The starting design was an 87-residue minibinder of three helices, lying along the helical surface of a WXG100 family type VII secretion target from Actinomycetes.

Target sequence: MSFSYMVDLDKLDESIGDMSKFDGQVDKHLANLDTVVAKLHGTWHGDAADKQREAHTKWTEGATGMRTALGEMQAAATTAHTNYTNAINANRKTWAQVR

Starting design: MTPDERLALVEQLLDALELILGLSPDAVASFREALRDPDPGDDPEARAARRRALAEYRKYGELFSPEEIDEHRRDVRAEVERERRRR

A model of the two together, with the target as the first chain:
């Protein structure tokens, strides 16, 4: 029981940190991609350029959707961390009262 | 823009996408492990919201694959090579 709480809290902290690092790295890469795509398609035309533009639109939608979903998971992990912390503190108070 | 410069930009764009894909699986795996046990203060609606967010993440991740990215990279390289031979 107590081991599970300790592992979950450490994993939740690590996950919140990992998701935050991911969000920052994705934001940086998406900003770079916008610049590259604008430069690329300002001068490149034809069937291959159209295919690349279509693929980029699909992949950008995917990356944006993954980022949004990850943000929701990060919010849920933060809520779970708070709930675990409150439950642990309530258990400590209960044990102190019984003693 | 020369064909070589075009290829370099496409390679840079595809490399960035692969980095995004590589970072996200580790974050999701850590999150799933940390939530394996029930949250004693969590309610069923909050738990369902977490499951939906994970499902949405996986759904959007399926919009691209390393194989599709590699295929596109090969197609652009082939086009650039054809342009070089026409000169």
């Amino acid at each position: 029981m107590s081991f599970s709480y300790m592992v979950d809290l450490d994993k939740l902290d690590e996950s919140i940190g990992d998701m935050s690092k991911f969000d920052g790295q994705v934001d940086k890469h998406l900003a770079n991609l916008d610049t590259v795509v604008a430069k690329l398609h300002g001068t490149w035309h034809g069937d291959a350029a159209d295919k690349q533009r279509e693929a980029h639109t699909k992949w950008t939608e995917g990356a944006t959707g993954m980022r949004t979903a990850l943000g929701e998971m990060q919010a849920a992990a933060t809520t779970a961390h708070t709930n675990y912390t409150n439950a642990i503190n309530a258990n400590r108070k209960t044990w102190a009262q019984v003693r | 823009m020369t064909p070589d410069e075009r290829l370099a930009l496409v390679e840079q764009l595809l490399d960035a996408l692969e980095l995004i894909l590589g970072l996200s699986p580790d974050a999701v795996a850590s999150f799933r492990e940390a939530l394996r046990d029930p949250d004693p203060g969590d309610d069923p609606e909050a738990r369902a919201a977490r499951r939906r967010a994970l499902a949405e993440y996986r759904k959007y991740g399926e919009l691209f694959s390393p194989e599709e990215i590699d295929e596109h990279r090969r197609d652009v390289r082939a086009e650039v090579e054809r342009e070089r031979r026409r000169r």

The binder's first helix ran past target L40, W44, L33, F22 and M19, and the following loop reached target Y84. Its second helix lay against target M73 and M66, while its third met target W59 and K58. All poses and binding outcomes here came from structure prediction, and none was measured. Each candidate was made from the running best and compared with it, and its edits were kept only if it took that place.

The first candidate changed A to K at position 34 and L to P at position 63. Binder A34 had touched target L12, and binder L63 had rested on target E61 and G62. Computed binding went down, and no reliable pose emerged. Proline may have distorted the second helix, or lysine may have suited the leucine poorly, but the effects could not be separated.

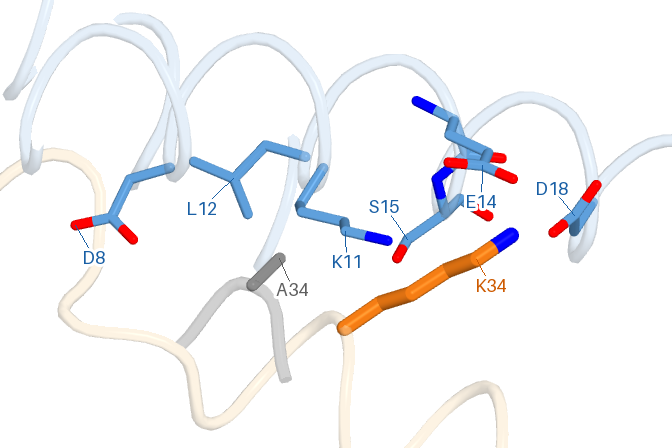
A to K at position 34, overlaid on the earlier pose near target K11, L12 and S15, with the old side chain gray, the new one orange and target residues blue. Here and below, any dashes link polar atoms that lie close in one sampled model; some don't hold up in repeat predictions, and the text doesn't count them.

Next came V to I at position 10 and D to R at position 26. Binder V10 had packed against target L40 and W44, while D26 had no consistent partner. The pair ranked better and became the running best. I10 kept the same neighbors, R26 made no lasting contact, and binder E33 gained a salt bridge to target K11. Fuller hydrophobic packing or the altered charge could have been responsible.

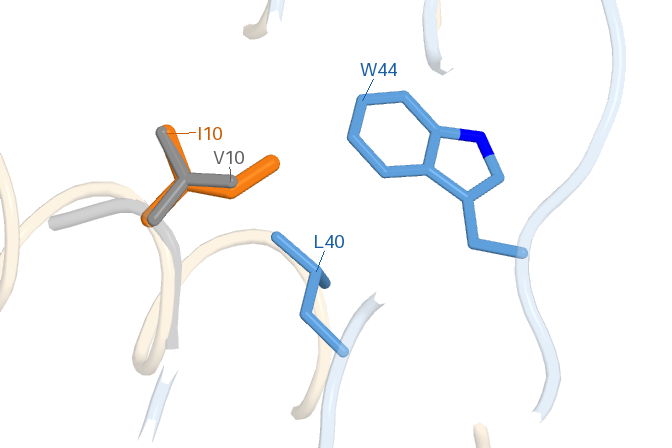
V to I at position 10, beside target L40 and W44.

A lone edit, A to N at position 46, replaced a second-helix residue that had made no regular contact with the target. The modelled interface improved, and the edit was carried forward. Binder N46 lay against target A76 and hydrogen-bonded to its backbone, probably adding an anchor beyond alanine's reach. Binder Y57 also picked up target A69, while A34 lost target L12.

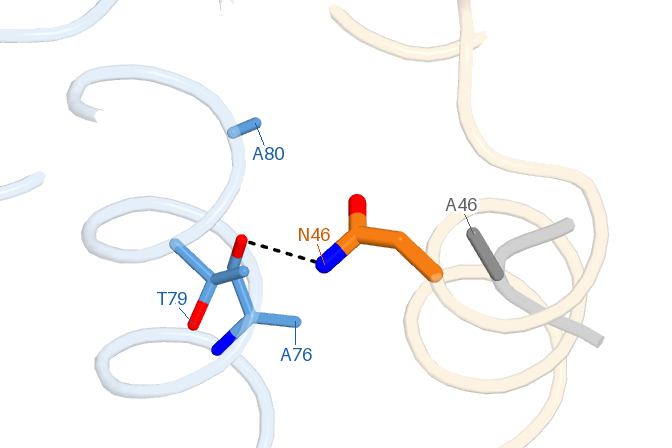
A to N at position 46, with target A76, T79 and A80.

Another candidate combined F to Y at position 31 with F to Y at position 64. Binder F31 had sat on target M19 and M73, and F64 on target W59, G62, A63 and M66. This was computed to be highly unfavorable, leaving no dependable pose. Both sites were largely nonpolar, so either new hydroxyl may have been buried without a hydrogen-bond partner.

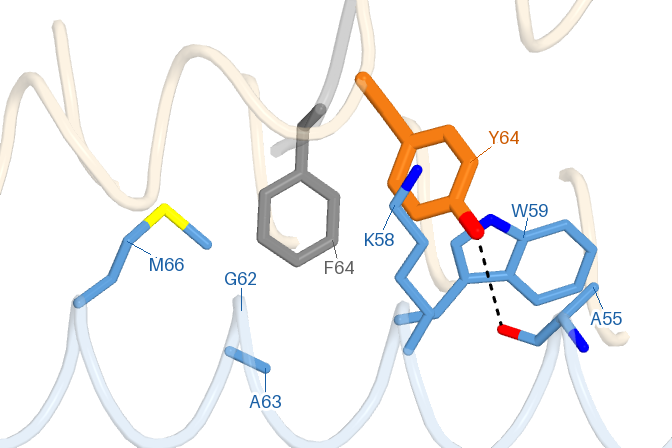
F to Y at position 64, among target W59, G62, A63 and M66.

The edit S to I at position 30 replaced a binder serine that had hydrogen-bonded to target S15. It was predicted to be tolerated, ranking about level, and was not kept. I30 touched target S15, D18 and M19, and binder F31 and R50 gained contacts, but Y57 lost target L70 and M73. The gains and losses may have cancelled.

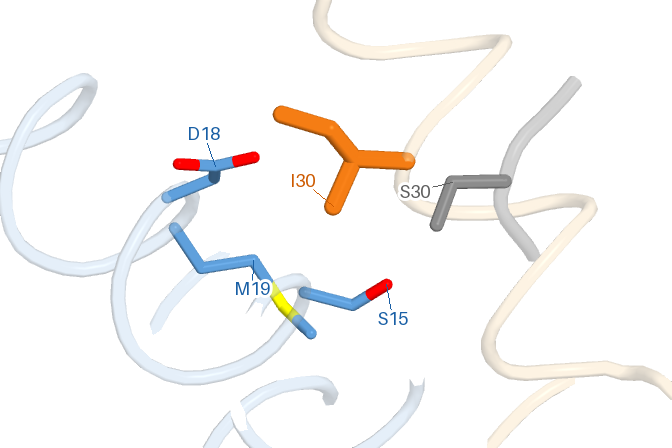
S to I at position 30, facing target S15, D18 and M19.

L to F at position 9 was tried with E to V at position 68. Binder L9 had packed against target V36 and L40, and E68 had formed a salt bridge with target K58. Computed binding fell sharply, and the binder could not be placed with confidence. Valine could not pair with lysine, and the ring may have crowded leucine's site, though neither edit was tested alone.

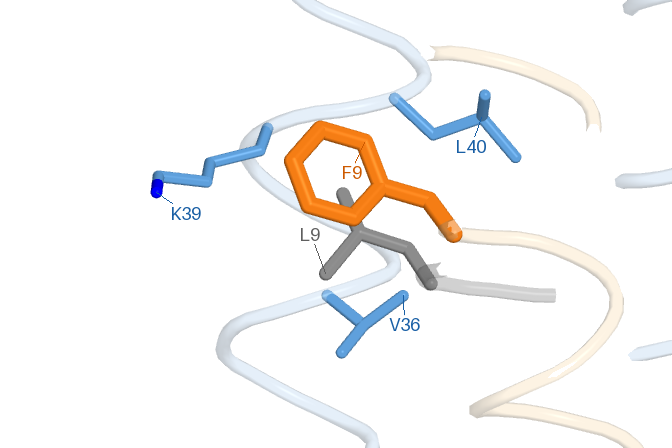
L to F at position 9, near target V36, K39 and L40.

The following candidate carried R to I at position 6 and Q to L at position 12. Binder R6 had lain against target L40 and W44, whereas Q12 had no stable contact. It ranked far worse and gave no trustworthy pose. Both edits made the first helix more hydrophobic, which may have disturbed the distinction between its buried and exposed faces.

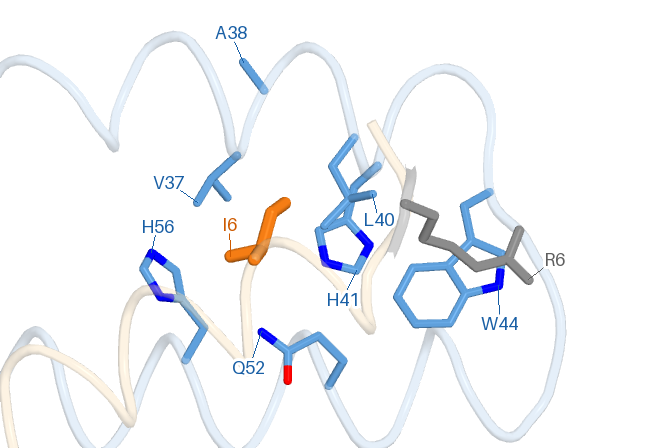
R to I at position 6, overlaid on the earlier pose near target L40, H41 and W44.

I to D at position 10 altered the binder isoleucine resting on target L40 and W44. The edit was predicted to be severely damaging, and no convincing pose remained. Valine and isoleucine had both fitted here, so the likely cause was a charge pressed into a hydrophobic patch, where aspartate would shed water with little in return.

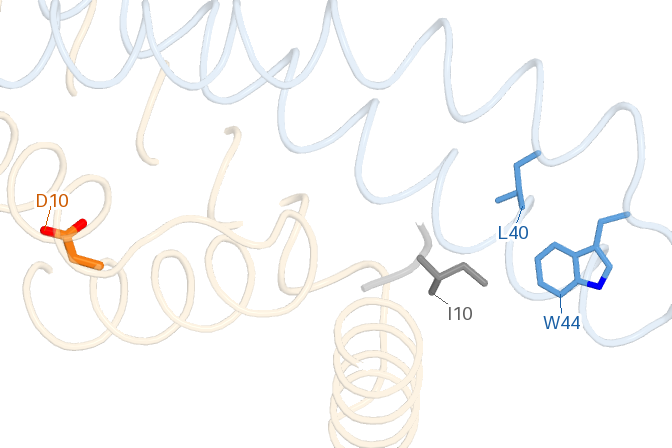
I to D at position 10, overlaid on the earlier pose beside target L40 and W44.

Q to I at position 12 then replaced the binder glutamine, which still lacked a regular target partner. The modelled interface deteriorated greatly, with no reliable placement. The contacts did not explain this. Both hydrophobic replacements here had appeared in much poorer candidates, hinting that the position favored a polar side chain.

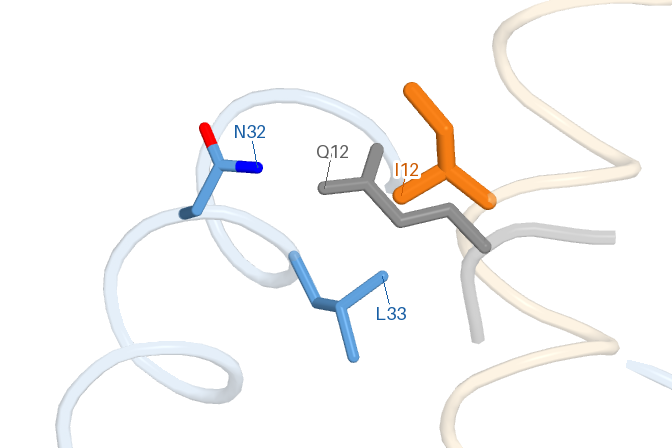
Q to I at position 12, near target N32 and L33.

With S to A at position 30, the binder serine bonded to target S15 was edited again. Computed binding went up, making this the running best. A30 packed against target S15, as did binder E33, while F31 gained target L70 and R50 gained target M73. Binder L23 lost target F22, and Y57 lost M73. The hydrogen bond seemed dispensable, and small, helix-favoring alanine perhaps settled more easily than isoleucine had.

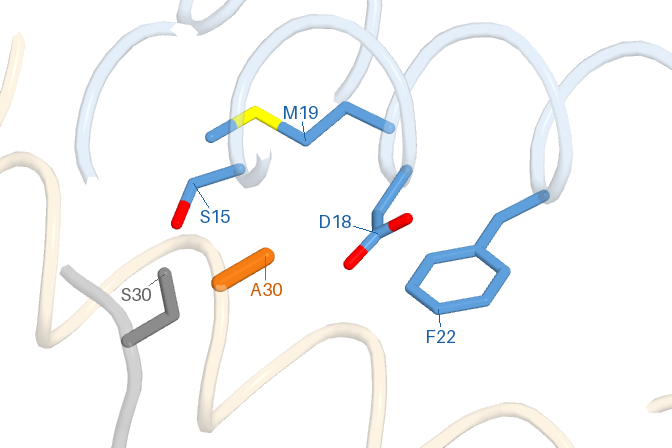
S to A at position 30, with target S15, D18, M19 and F22.

Next was L to Q at position 63. The binder leucine had touched target K58, E61 and G62, with a backbone hydrogen bond to target W59. The candidate ranked far worse. The pose shifted, Q63 held no consistent contact, and other contacts disappeared, including binder I69 against target W59. Leucine's nonpolar bulk had probably helped seat this end of the second helix.

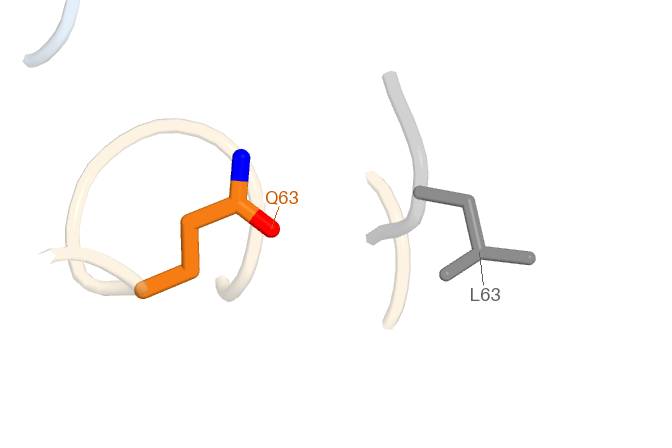
L to Q at position 63, with the old binder overlaid on the new pose and no target residue near enough to draw.

Two loop edits came together, D to M at position 39 and G to S at position 41. Binder D39 had touched target Y5, and G41 had no lasting partner. The combination was computed to be favorable and was carried forward. M39 reached target Y5, Y84 and I88, while S41 grazed Y84. Methionine plausibly suited this aromatic and aliphatic patch better than aspartate, though serine may also have contributed.

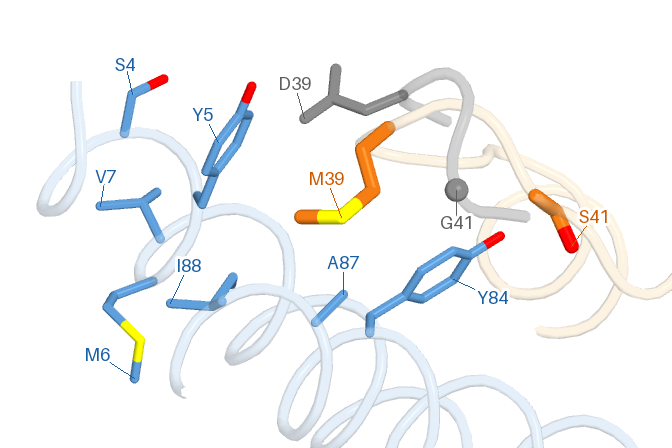
D to M at position 39 and G to S at position 41, near target Y5, Y84 and I88.

D to H at position 43 was paired with Y to S at position 60. Binder D43 had only brushed target N83, while Y60 had covered target E61, G62, G65 and M66. The modelled interface deteriorated. H43 remained marginal, and S60 lost target E61 but kept the rest. Glycines leave room on a helix surface that a ring can cover better than serine, a possible explanation, although histidine's share was unknown.

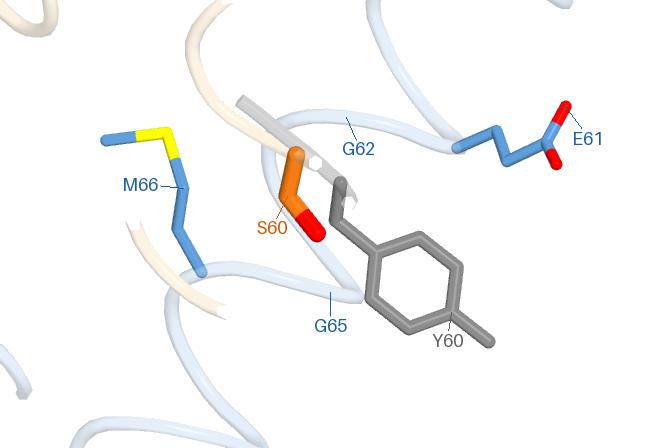
Y to S at position 60, opposite target E61, G62, G65 and M66.

L to A at position 14 shortened a binder side chain that had packed against target W59. Computed binding was essentially unchanged, and the running best stood. A14 did not reach the target, and binder I69 also lost W59. Other binder residues around that tryptophan may have been enough to hold it.

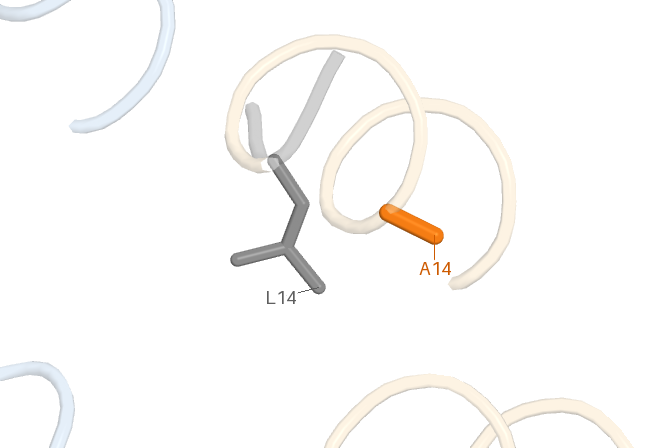
L to A at position 14, with the old binder overlaid on the new pose and no target residue within drawing range.

A further candidate joined R to L at position 6 with E to W at position 68. Binder R6 had contacted target L40 and W44, and E68 had been paired with target K58. This was predicted to be very damaging, and no credible pose was found. Every candidate replacing either charged residue had fared badly, suggesting that they mattered, but each had carried a second edit.

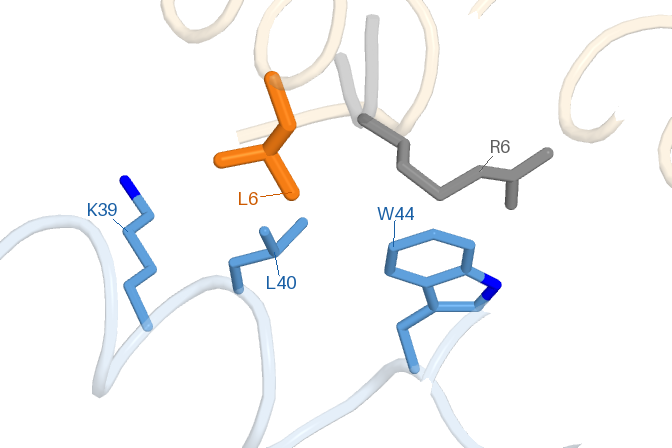
R to L at position 6, overlaid on the earlier pose near target K39, L40 and W44.

L to E at position 19 accompanied F to V at position 64. Binder L19 had touched target H29, and F64 had spanned target W59, G62, A63 and M66. The pair was predicted to be advantageous and became the running best. E19 stayed against target H29, V64 kept only W59 and G62, and binder R6 lost target L40. Glutamate may have complemented the histidine, or valine eased crowding, but the contacts did not settle it.

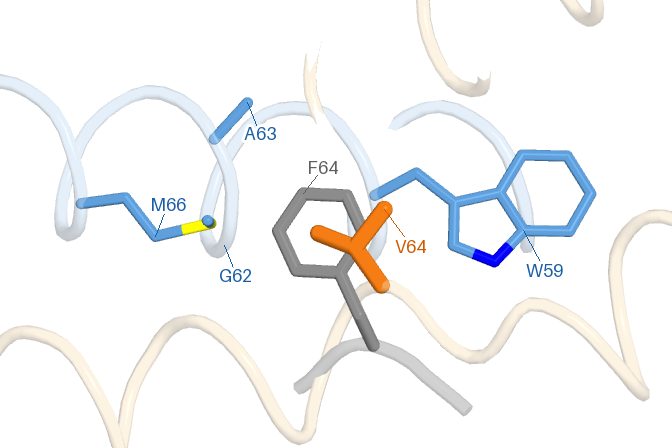
F to V at position 64, with target W59, G62, A63 and M66.

L to F at position 14 returned to the binder leucine beside target W59. Computed binding dropped steeply, with no dependable pose. Since alanine had been tolerated, the site probably had a size limit, and a rigid ring may have collided with the tryptophan or the binder's own core.

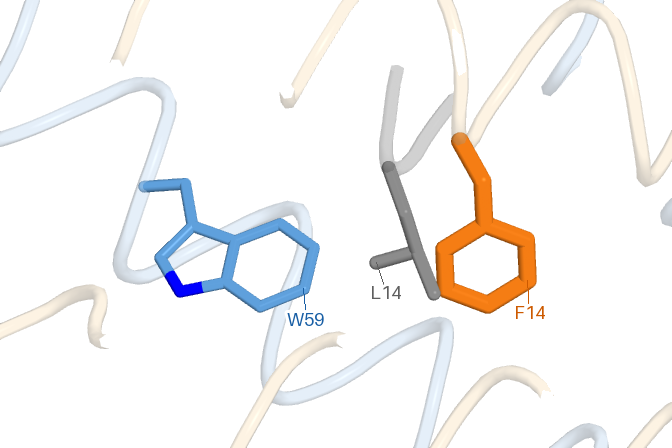
L to F at position 14, beside target W59.

A to S at position 27 was combined with L to Q at position 63. Binder A27 had rested on target F22, and L63 on target K58, E61 and G62. The result ranked far worse, and its placement was uncertain. Glutamine alone had already caused a large predicted loss, so it could account for this one, leaving serine's effect unknown.

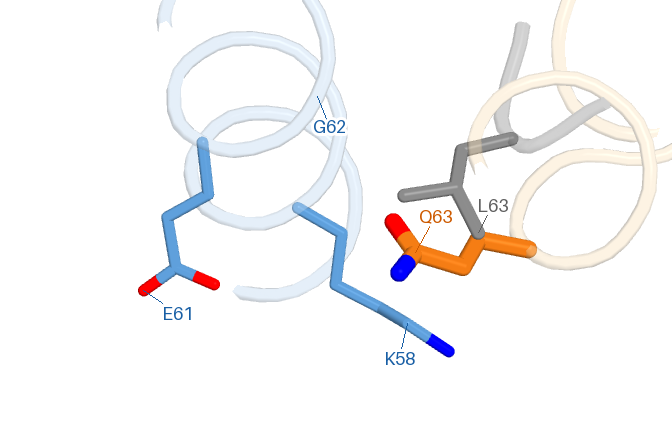
L to Q at position 63, near target K58, E61 and G62.

A to E at position 16 changed a binder alanine that had sat against target L33. It was computed to be strongly unfavorable, yielding no reliable pose. A longer, charged side chain probably could not fit where a methyl group had met leucine.

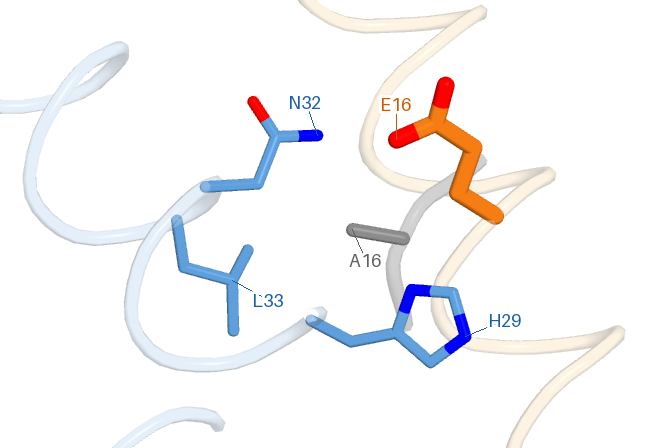
A to E at position 16, overlaid on the earlier pose near target H29, N32 and L33.

The overall best was the candidate that introduced E19 and V64. It also retained I10, R26, A30, M39, S41 and N46, ranked far better than the start, and had a confidently predicted interface.

Final design: MTPDERLALIEQLLDALEEILGLSPRAVAAFREALRDPMPSDDPENRAARRRALAEYRKYGELVSPEEIDEHRRDVRAEVERERRRR

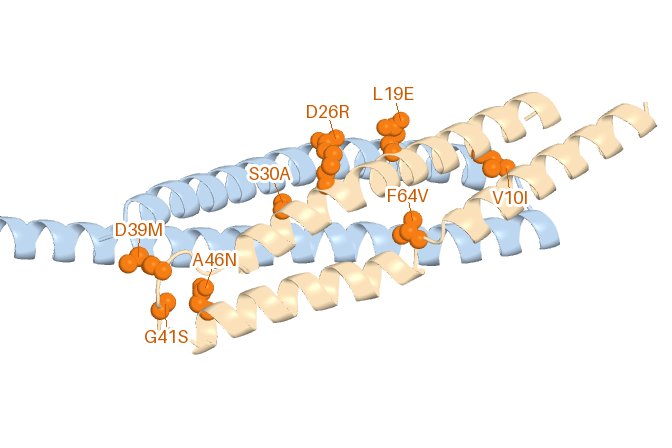
The final complex, with the target pale blue, the binder pale orange and side chains that differ from the start as orange spheres.

For this target, the predictions favored a nonpolar face along the binder's first helix: isoleucine at position 10 against target L40 and W44, and alanines at 16 and 30 against target L33 and S15. They also favored leucine at binder position 63 by target K58 and G62, and asparagine at 46 for the backbone of target A76. Evidence from paired edits, which was less certain, supported binder L9 on target V36, F31 on target M19 and M73, M39 on target Y84, Y60 over the target's glycines, E19 by target H29, V64 by target W59, R6 on target W44 and E68 opposite target K58. The predictions argued against acidic side chains at binder positions 10 and 16, a bulky ring at 14, glutamine at 63 and a hydrophobic replacement for Q12.